User: The target is a STAS/SEC14 domain-containing protein from Maricaulis: MEGVDMRIHGSVLEIRTEGERTHANGSSAANTFESFLLAMDPPGVLFDIRGAHYVFSDLEWQERARSLARMCQGRLMTVVDREDQSEQTRAVLDIHTERGGRGRAFRSRAKALEWMRDMLAQA

The starting design is a 69-residue minibinder: MSPKQRRRLAKLMKSYRGFLALLRAHKDDPELAKLYSDFLPQLKRQIRRVAPGFEGEAEELIRAAEEEN

A model of the two together, with the target as the first chain:
Amino acid sequence: MEGVDMRIHGSVLEIRTEGERTHANGSSAANTFESFLLAMDPPGVLFDIRGAHYVFSDLEWQERARSLARMCQGRLMTVVDREDQSEQTRAVLDIHTERGGRGRAFRSRAKALEWMRDMLAQA
Amino acid sequence: MSPKQRRRLAKLMKSYRGFLALLRAHKDDPELAKLYSDFLPQLKRQIRRVAPGFEGEAEELIRAAEEEN
């Protein structure tokens, strides 16, 4: 799948998106991601969006953020982003935490994985 | 093998069988088949690492799952 990479790191499912992300290719990626969640049932998920440029309206992004939060309910979530993506990251993480989830943003993938390892060990 | 290791191995094997089923279900979609098939080696690595000293049992479980699917 173009612009989408799935990796496992310990018990964490990692999704990395790259390039122009549209409603169409974003929907395909989201459906695939949900299949990975169902099959793996990971306690934590990392989204690395640093390489992506989302061509989404505010309404479309809110819908995607709700969908991602629904799929990740009950799981630890991190987003690895660029500074200019902070509004997109906050949209997802705010919904996730409003639903009782734990999540955090990072600029560094390594720091995100380290934090997740520590948080999951506490559980 | 400890009870905790056995529970983790069982969970990983359930996941492994699930991804094998996904690969079979999407064998005619090259992009999806590649994503699932590229993930399988990563999952096998986790299975092999669960219980040092019990790698033979892990390989038997992997082989059995592959024959089922």

Where do they meet?

Advisor: The target's site combines helical residues (Thr32, Ser35, Phe36, Ala39, Met40), strand residues (Val4, Met6, Arg7, Ile8, Leu13) and loop residues (Met1, Gly10, Ser11, Asp41, Pro43). The binder faces it with its first two helices. All structures and effects on binding here are computed, not measured. Each mutant is compared with the reference, the best design so far, initially the starting sequence.

User: What does binder Lys11 to Ile do?

Advisor: Lys11, in helix 1, lies against target Asp41 and hydrogen-bonds to its backbone. The substitution is expected to reduce affinity sharply. No reliable pose emerges, perhaps because isoleucine has neither the side-chain donor nor the positive charge to suit this acidic spot.

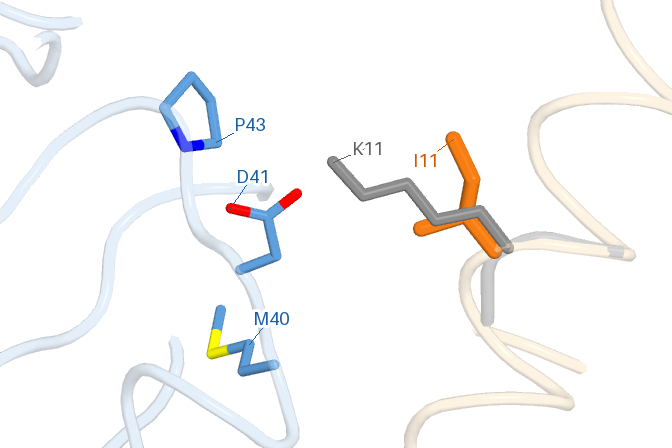
Lys11 to Ile, overlaid on the reference pose near target Met40, Asp41 and Pro43, with the old side chain gray, the new one orange and target residues blue. Throughout, dashed lines are the polar contacts of just the one model drawn; the text counts only contacts that most of the models share.

User: And Gln42 to Asp?

Advisor: Gln42, in helix 2, rests on target Arg7 and Ile8 and hydrogen-bonds to the Ile8 backbone. A large drop in affinity is expected, and the binder's placement becomes uncertain. Aspartate is shorter and cannot donate a hydrogen bond, so it probably fails to pair with the strand.

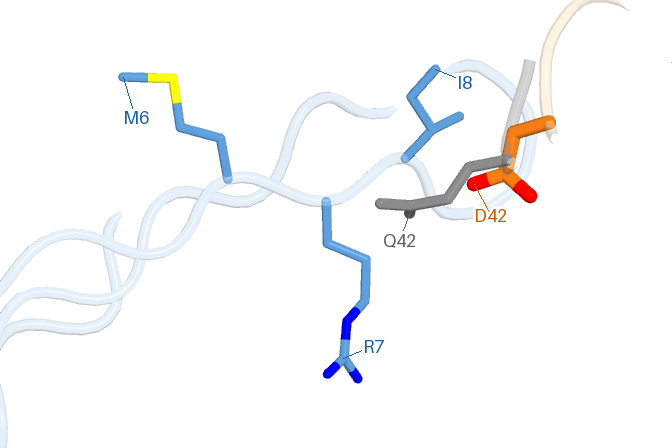
Gln42 to Asp beside target Met6, Arg7 and Ile8.

User: What about Phe19 to Ile with Leu22 to Ile?

Advisor: In helix 1, Phe19 covers target Phe36, Ala39 and Met40, while Leu22 grazes Ser35 and Ala39. Together the substitutions are expected to reduce affinity greatly. Ile19 keeps Phe36 and Met40 but loses Ala39, and Ile22 settles on Ser35. New contacts elsewhere, including binder Lys11 and Ser15 with target Met40, do not compensate. Losing the broad ring may matter, though neither substitution is isolated.

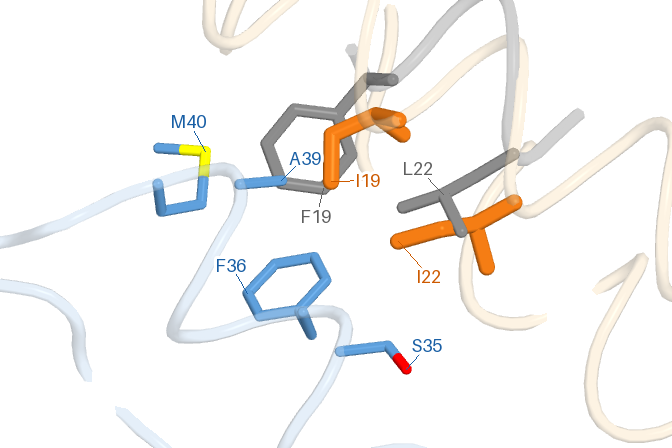
Phe19 to Ile and Leu22 to Ile, with target Ser35, Phe36, Ala39 and Met40.

User: How about Phe39 to Tyr plus Leu43 to Phe?

Advisor: Both are in helix 2. Phe39 nestles among target Met6, Arg7, Ile8, Leu13 and Phe36, and Leu43 just brushes Ile8. Expected affinity falls steeply, with no dependable pose. A buried hydroxyl, crowding by the added ring, or both could be responsible.

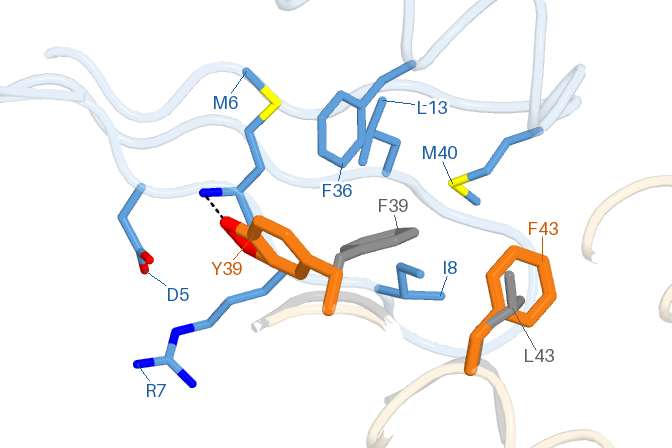
Phe39 to Tyr and Leu43 to Phe, with target residues including Met6, Ile8, Leu13 and Phe36.

User: And Phe19 to Tyr alone?

Advisor: This adds a hydroxyl to the ring lying over target Phe36, Ala39 and Met40. It is expected to reduce affinity severely, and the complex is no longer modelled convincingly. The nonpolar patch probably offers the hydroxyl neither room nor a partner.

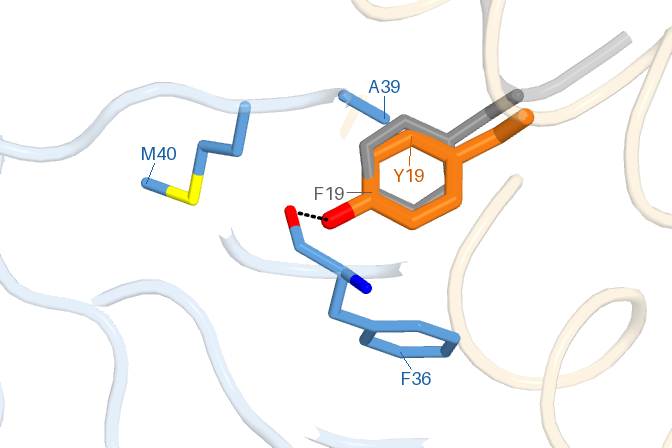
Phe19 to Tyr against target Phe36, Ala39 and Met40.

User: What happens with Gln42 to Leu?

Advisor: This replaces the amide bonded to the target's Ile8 backbone with hydrocarbon. Affinity is expected to be much lower, and no trustworthy pose results. Leucine and aspartate both lack glutamine's reach and its donor group, which suggests the strand needs those features.

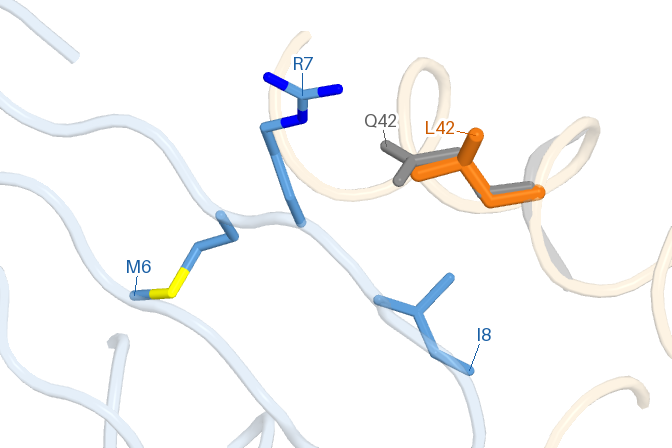
Gln42 to Leu, overlaid on the reference pose by target Met6, Arg7 and Ile8.

User: And Lys11 to Asn?

Advisor: The lysine contacting target Asp41 gives way to a short, neutral, polar residue. The expected result is a major reduction in affinity, without a settled pose. Taken with the isoleucine mutant, this suggests that length, positive charge or both matter here.

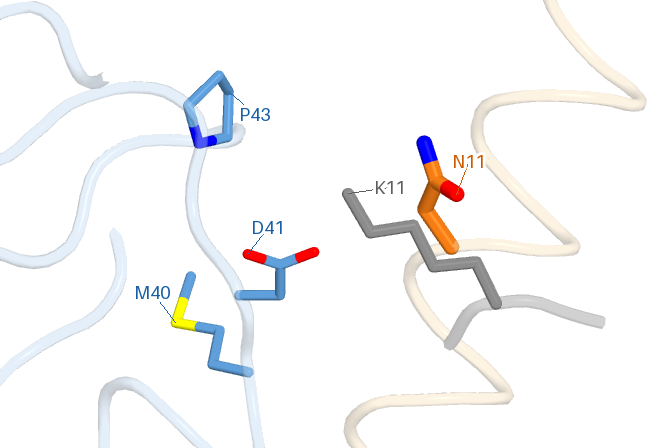
Lys11 to Asn near target Met40, Asp41 and Pro43.

User: What does Arg8 to Tyr do?

Advisor: Arg8, in helix 1, makes only glancing contact with target Gly10. Affinity is expected to stay about the same. Tyrosine skims Gly10 and Ser11, and binder Leu35 gains target Met6. This peripheral position seems too loosely engaged for the swap to matter, and the starting design remains the reference.

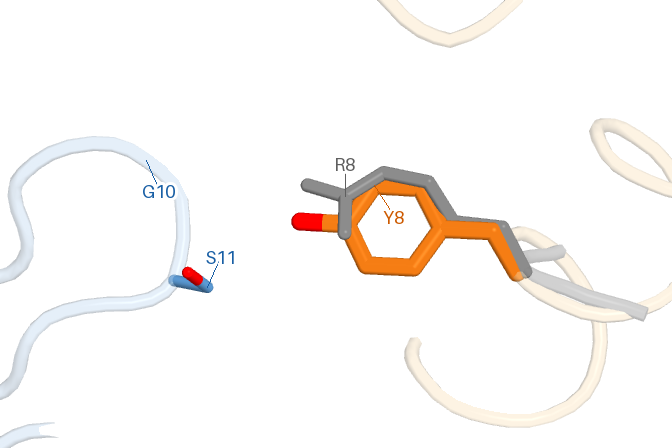
Arg8 to Tyr beside target Gly10 and Ser11.

User: And Ile62 to Met?

Advisor: Ile62 sits in helix 3, with no lasting target contact. The substitution is expected to enhance affinity, so this mutant becomes the reference. Methionine also stays off the target, although binder Tyr36 gains a hydrogen bond to target Ser35. Altered packing within the binder might shift the interface, but the contacts do not establish a cause.

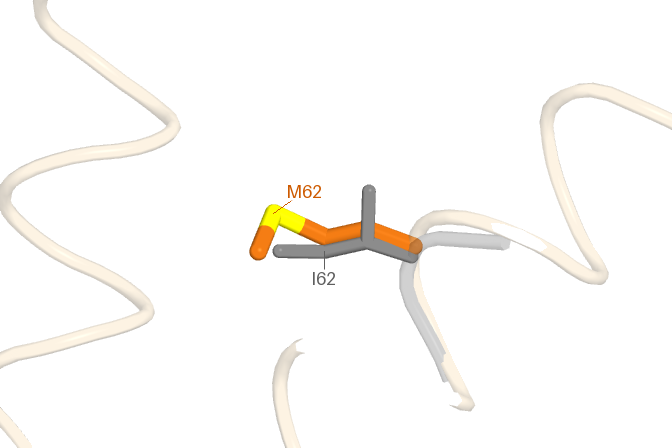
Ile62 to Met, with no target residue near enough to draw.

User: What about Leu35 to Arg?

Advisor: Leu35, in helix 2, leans on target Met1. Arginine is expected to reduce affinity substantially. It contacts target Met1 and Phe36 and hydrogen-bonds to the Met1 backbone, while binder Glu31 loses Met1. Binder Tyr36 and Leu43 gain contact with target Ser35 and Ile8, respectively. The cost of placing a charge on a largely nonpolar surface likely outweighs these additions.

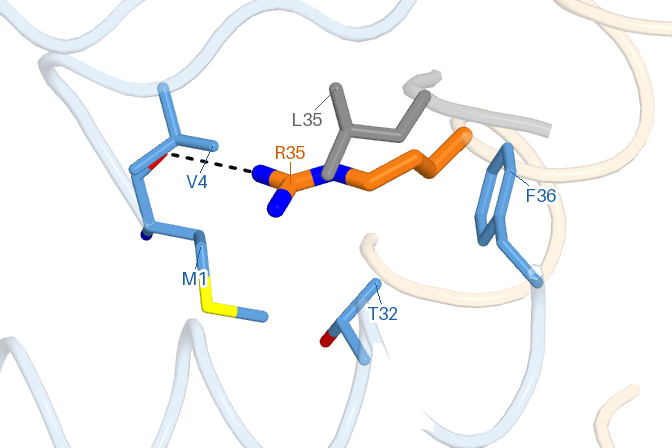
Leu35 to Arg among target Met1, Val4, Thr32 and Phe36.

User: And Leu43 to Lys?

Advisor: Leu43 has only light contact with target Ile8. Expected affinity drops heavily, and the pose becomes unreliable. That small contact hardly explains the loss. Leucine may also support the binder's own core, where a charge would fit poorly.

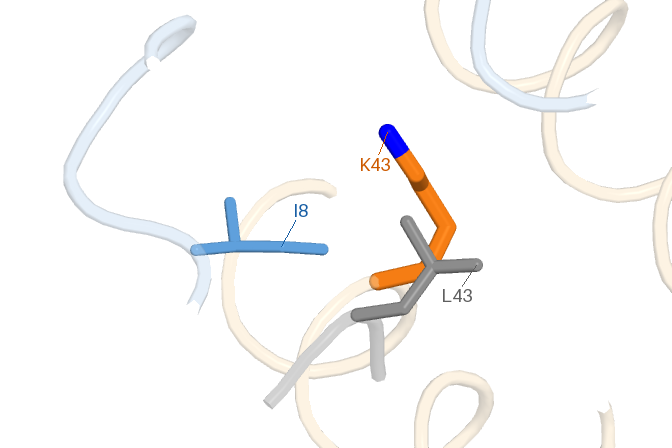
Leu43 to Lys next to target Ile8.

User: How does Gln46 to Glu fare?

Advisor: Gln46, in helix 2, sits against target Ile8. Glutamate is expected to enhance affinity and joins Met62 in the reference. It keeps Ile8, reaches target Gly10 and hydrogen-bonds to that residue's backbone. Fuller engagement of this loop may account for the gain.

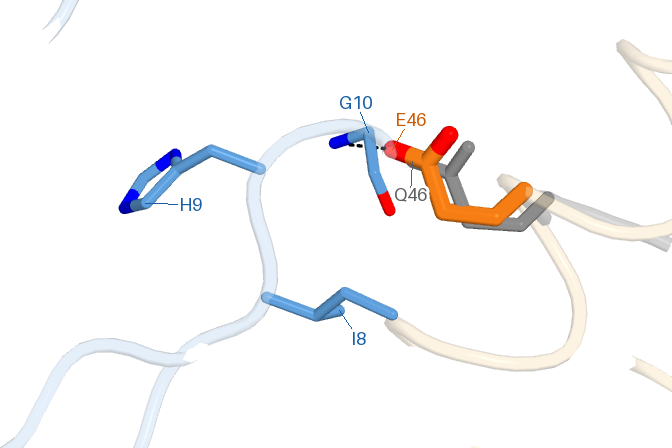
Gln46 to Glu with target Ile8, His9 and Gly10.

User: And Phe54 to Tyr?

Advisor: Phe54 lies in a binder loop and makes no persistent target contact. No real change in affinity is expected. Tyrosine stays clear too, probably explaining the tolerance, although binder Arg8 loses a contact with target Ser11. The reference keeps Phe54.

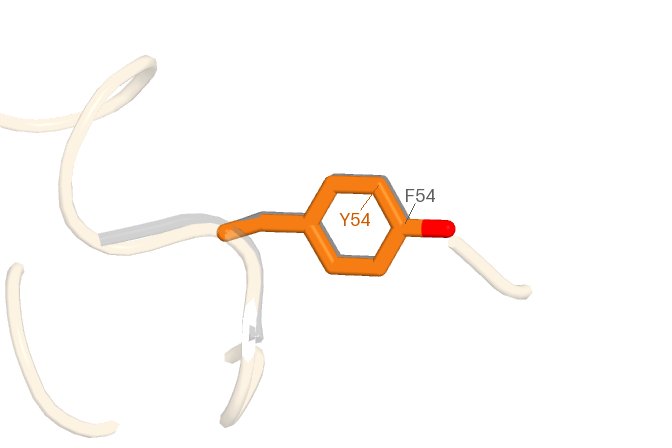
Phe54 to Tyr, too far from the target for any of its residues to appear.

User: What about Phe39 to Thr with Glu46 to Lys?

Advisor: Phe39 fills the space between the target's strands and Phe36, while Glu46 engages target Ile8 and Gly10. The pair is expected to reduce affinity drastically, leaving no credible pose. Threonine likely leaves a cavity, and lysine cannot accept a backbone hydrogen bond, but their effects cannot be separated.

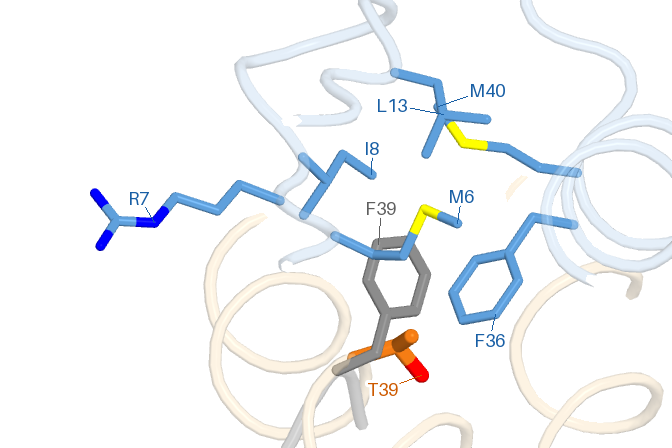
Phe39 to Thr, overlaid on the reference pose among target Met6, Arg7, Ile8, Leu13, Phe36 and Met40.

User: And Glu31 to Ser with Pro41 to Asp?

Advisor: Both are in helix 2, where Glu31 touches target Met1 and Pro41 has no stable target contact. This mutant is expected to enhance affinity, and both substitutions enter the reference. Ser31 forms a backbone-to-backbone hydrogen bond with Met1, the new aspartate stays off the target, and binder Phe39 gains target Met40. Meanwhile, the hydrogen bonds from binder Tyr36 and Glu46 disappear, and Lys11 no longer lies against target Asp41, though it still bonds to the backbone. Removing proline may regularize the helix, but neither substitution can take sole credit.

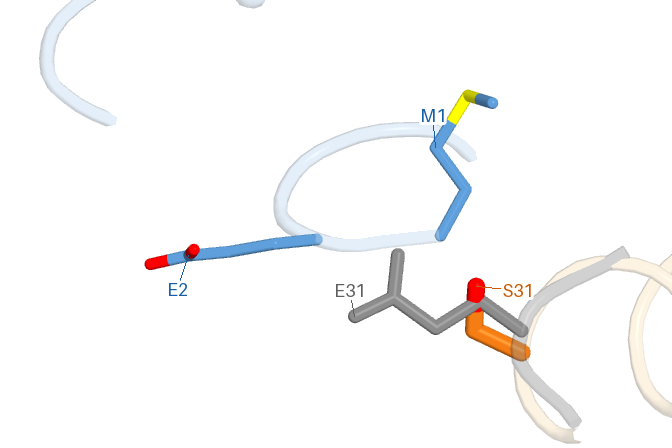
Glu31 to Ser beside target Met1 and Glu2.

User: What does Glu46 to Leu do?

Advisor: In this reference, Glu46 simply rests on target Ile8. Leucine is expected to leave affinity essentially unchanged and is not carried forward. It touches Ile8 and Gly10, while binder Ser31 gains a hydrogen bond to the target's Met1 backbone and Phe39 loses target Met40. In this background, covering Ile8 seems sufficient without a negative charge.

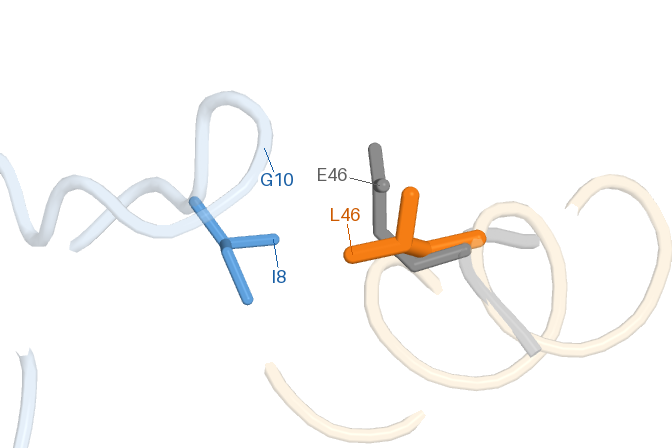
Glu46 to Leu with target Ile8 and Gly10.

User: And Ser31 to Leu?

Advisor: Ser31 holds target Met1 through their backbones. Expected affinity is about level, so serine stays. Leucine preserves the hydrogen bond, presumably because it needs no particular side chain.

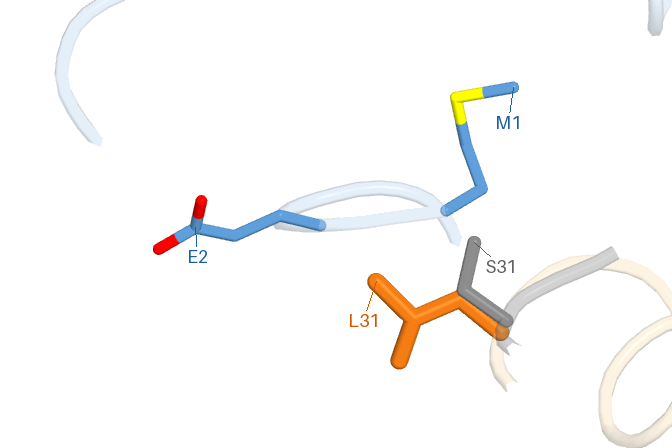
Ser31 to Leu near target Met1 and Glu2.

User: How about Ala10 to Glu with Gly18 to Ala?

Advisor: In helix 1, Ala10 has no regular target contact and Gly18 only grazes target Ala39. Little change in affinity is expected, and neither is kept. Glu10 stays off the target, while Ala18 sits more firmly on Ala39, apparently too small an addition to matter.

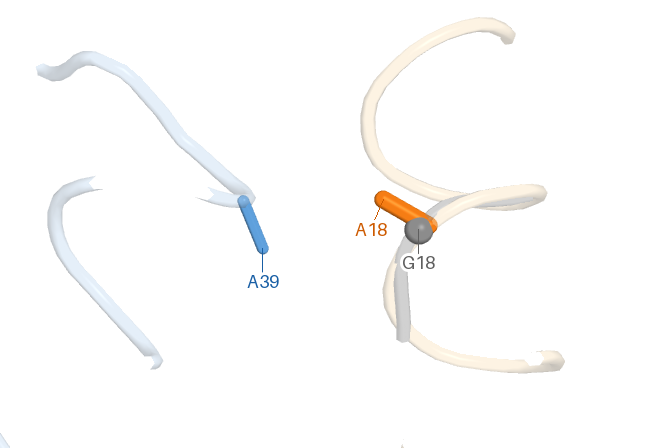
Gly18 to Ala against target Ala39.

User: And Ser31 to Gly?

Advisor: This strips the side chain from the residue bonded to target Met1. Affinity is expected to hold roughly steady, so the reference stands. The backbone hydrogen bond survives, as with leucine, suggesting that the serine hydroxyl is dispensable.

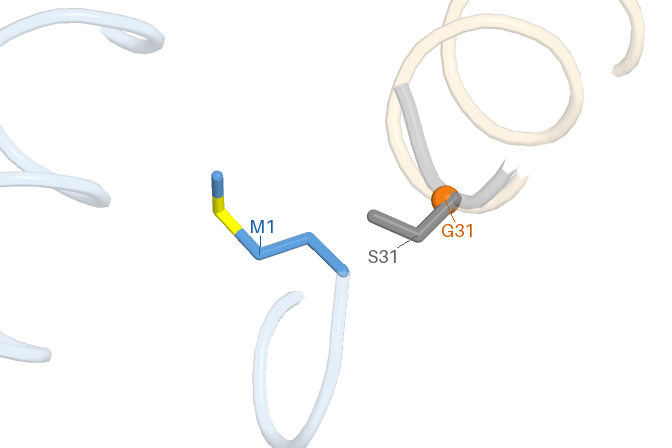
Ser31 to Gly beside target Met1.

User: Which design is best overall?

Advisor: The one combining Ile62 to Met, Gln46 to Glu, Glu31 to Ser and Pro41 to Asp. It has a confidently modelled interface and is expected to enhance affinity greatly over the start.

Its sequence is: MSPKQRRRLAKLMKSYRGFLALLRAHKDDPSLAKLYSDFLDQLKREIRRVAPGFEGEAEELMRAAEEEN

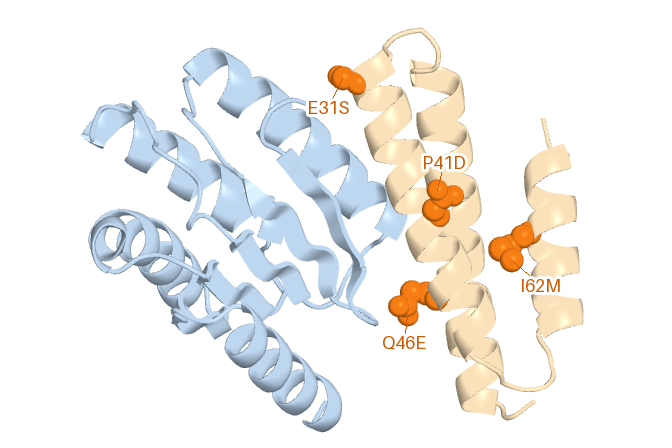
The whole final complex, with the target pale blue, the binder pale orange and the side chains that differ from the start as orange spheres.

User: What does this target want from a binder?

Advisor: The predictions favor a nonpolar center: binder Phe19 over target Phe36, Ala39 and Met40, Phe39 between the strands and helix, and Leu35 on target Met6 and Phe36, with Tyr36 and Leu43 alongside.

Around it, they favor hydrogen bonds to the target's backbone, from a long, positive Lys11 to Asp41 and from the Gln42 amide to Met6 and Ile8. The final model also links binder Arg8 to target Gly10 and Ser15 to Ala39, though tyrosine can replace Arg8. Binder position 31 accepts serine, leucine or glycine, and position 46 glutamate or leucine. Met62 and the aspartate at binder position 41 belong to the favored design without contacting the target.

The predictions argue against a hydroxyl on Phe19, positive charges at binder positions 35 and 43, and shorter replacements for Lys11 or Gln42. Shrinking either central phenylalanine, or adding a hydroxyl to Phe39, also looks risky, although those changes appear only alongside other substitutions.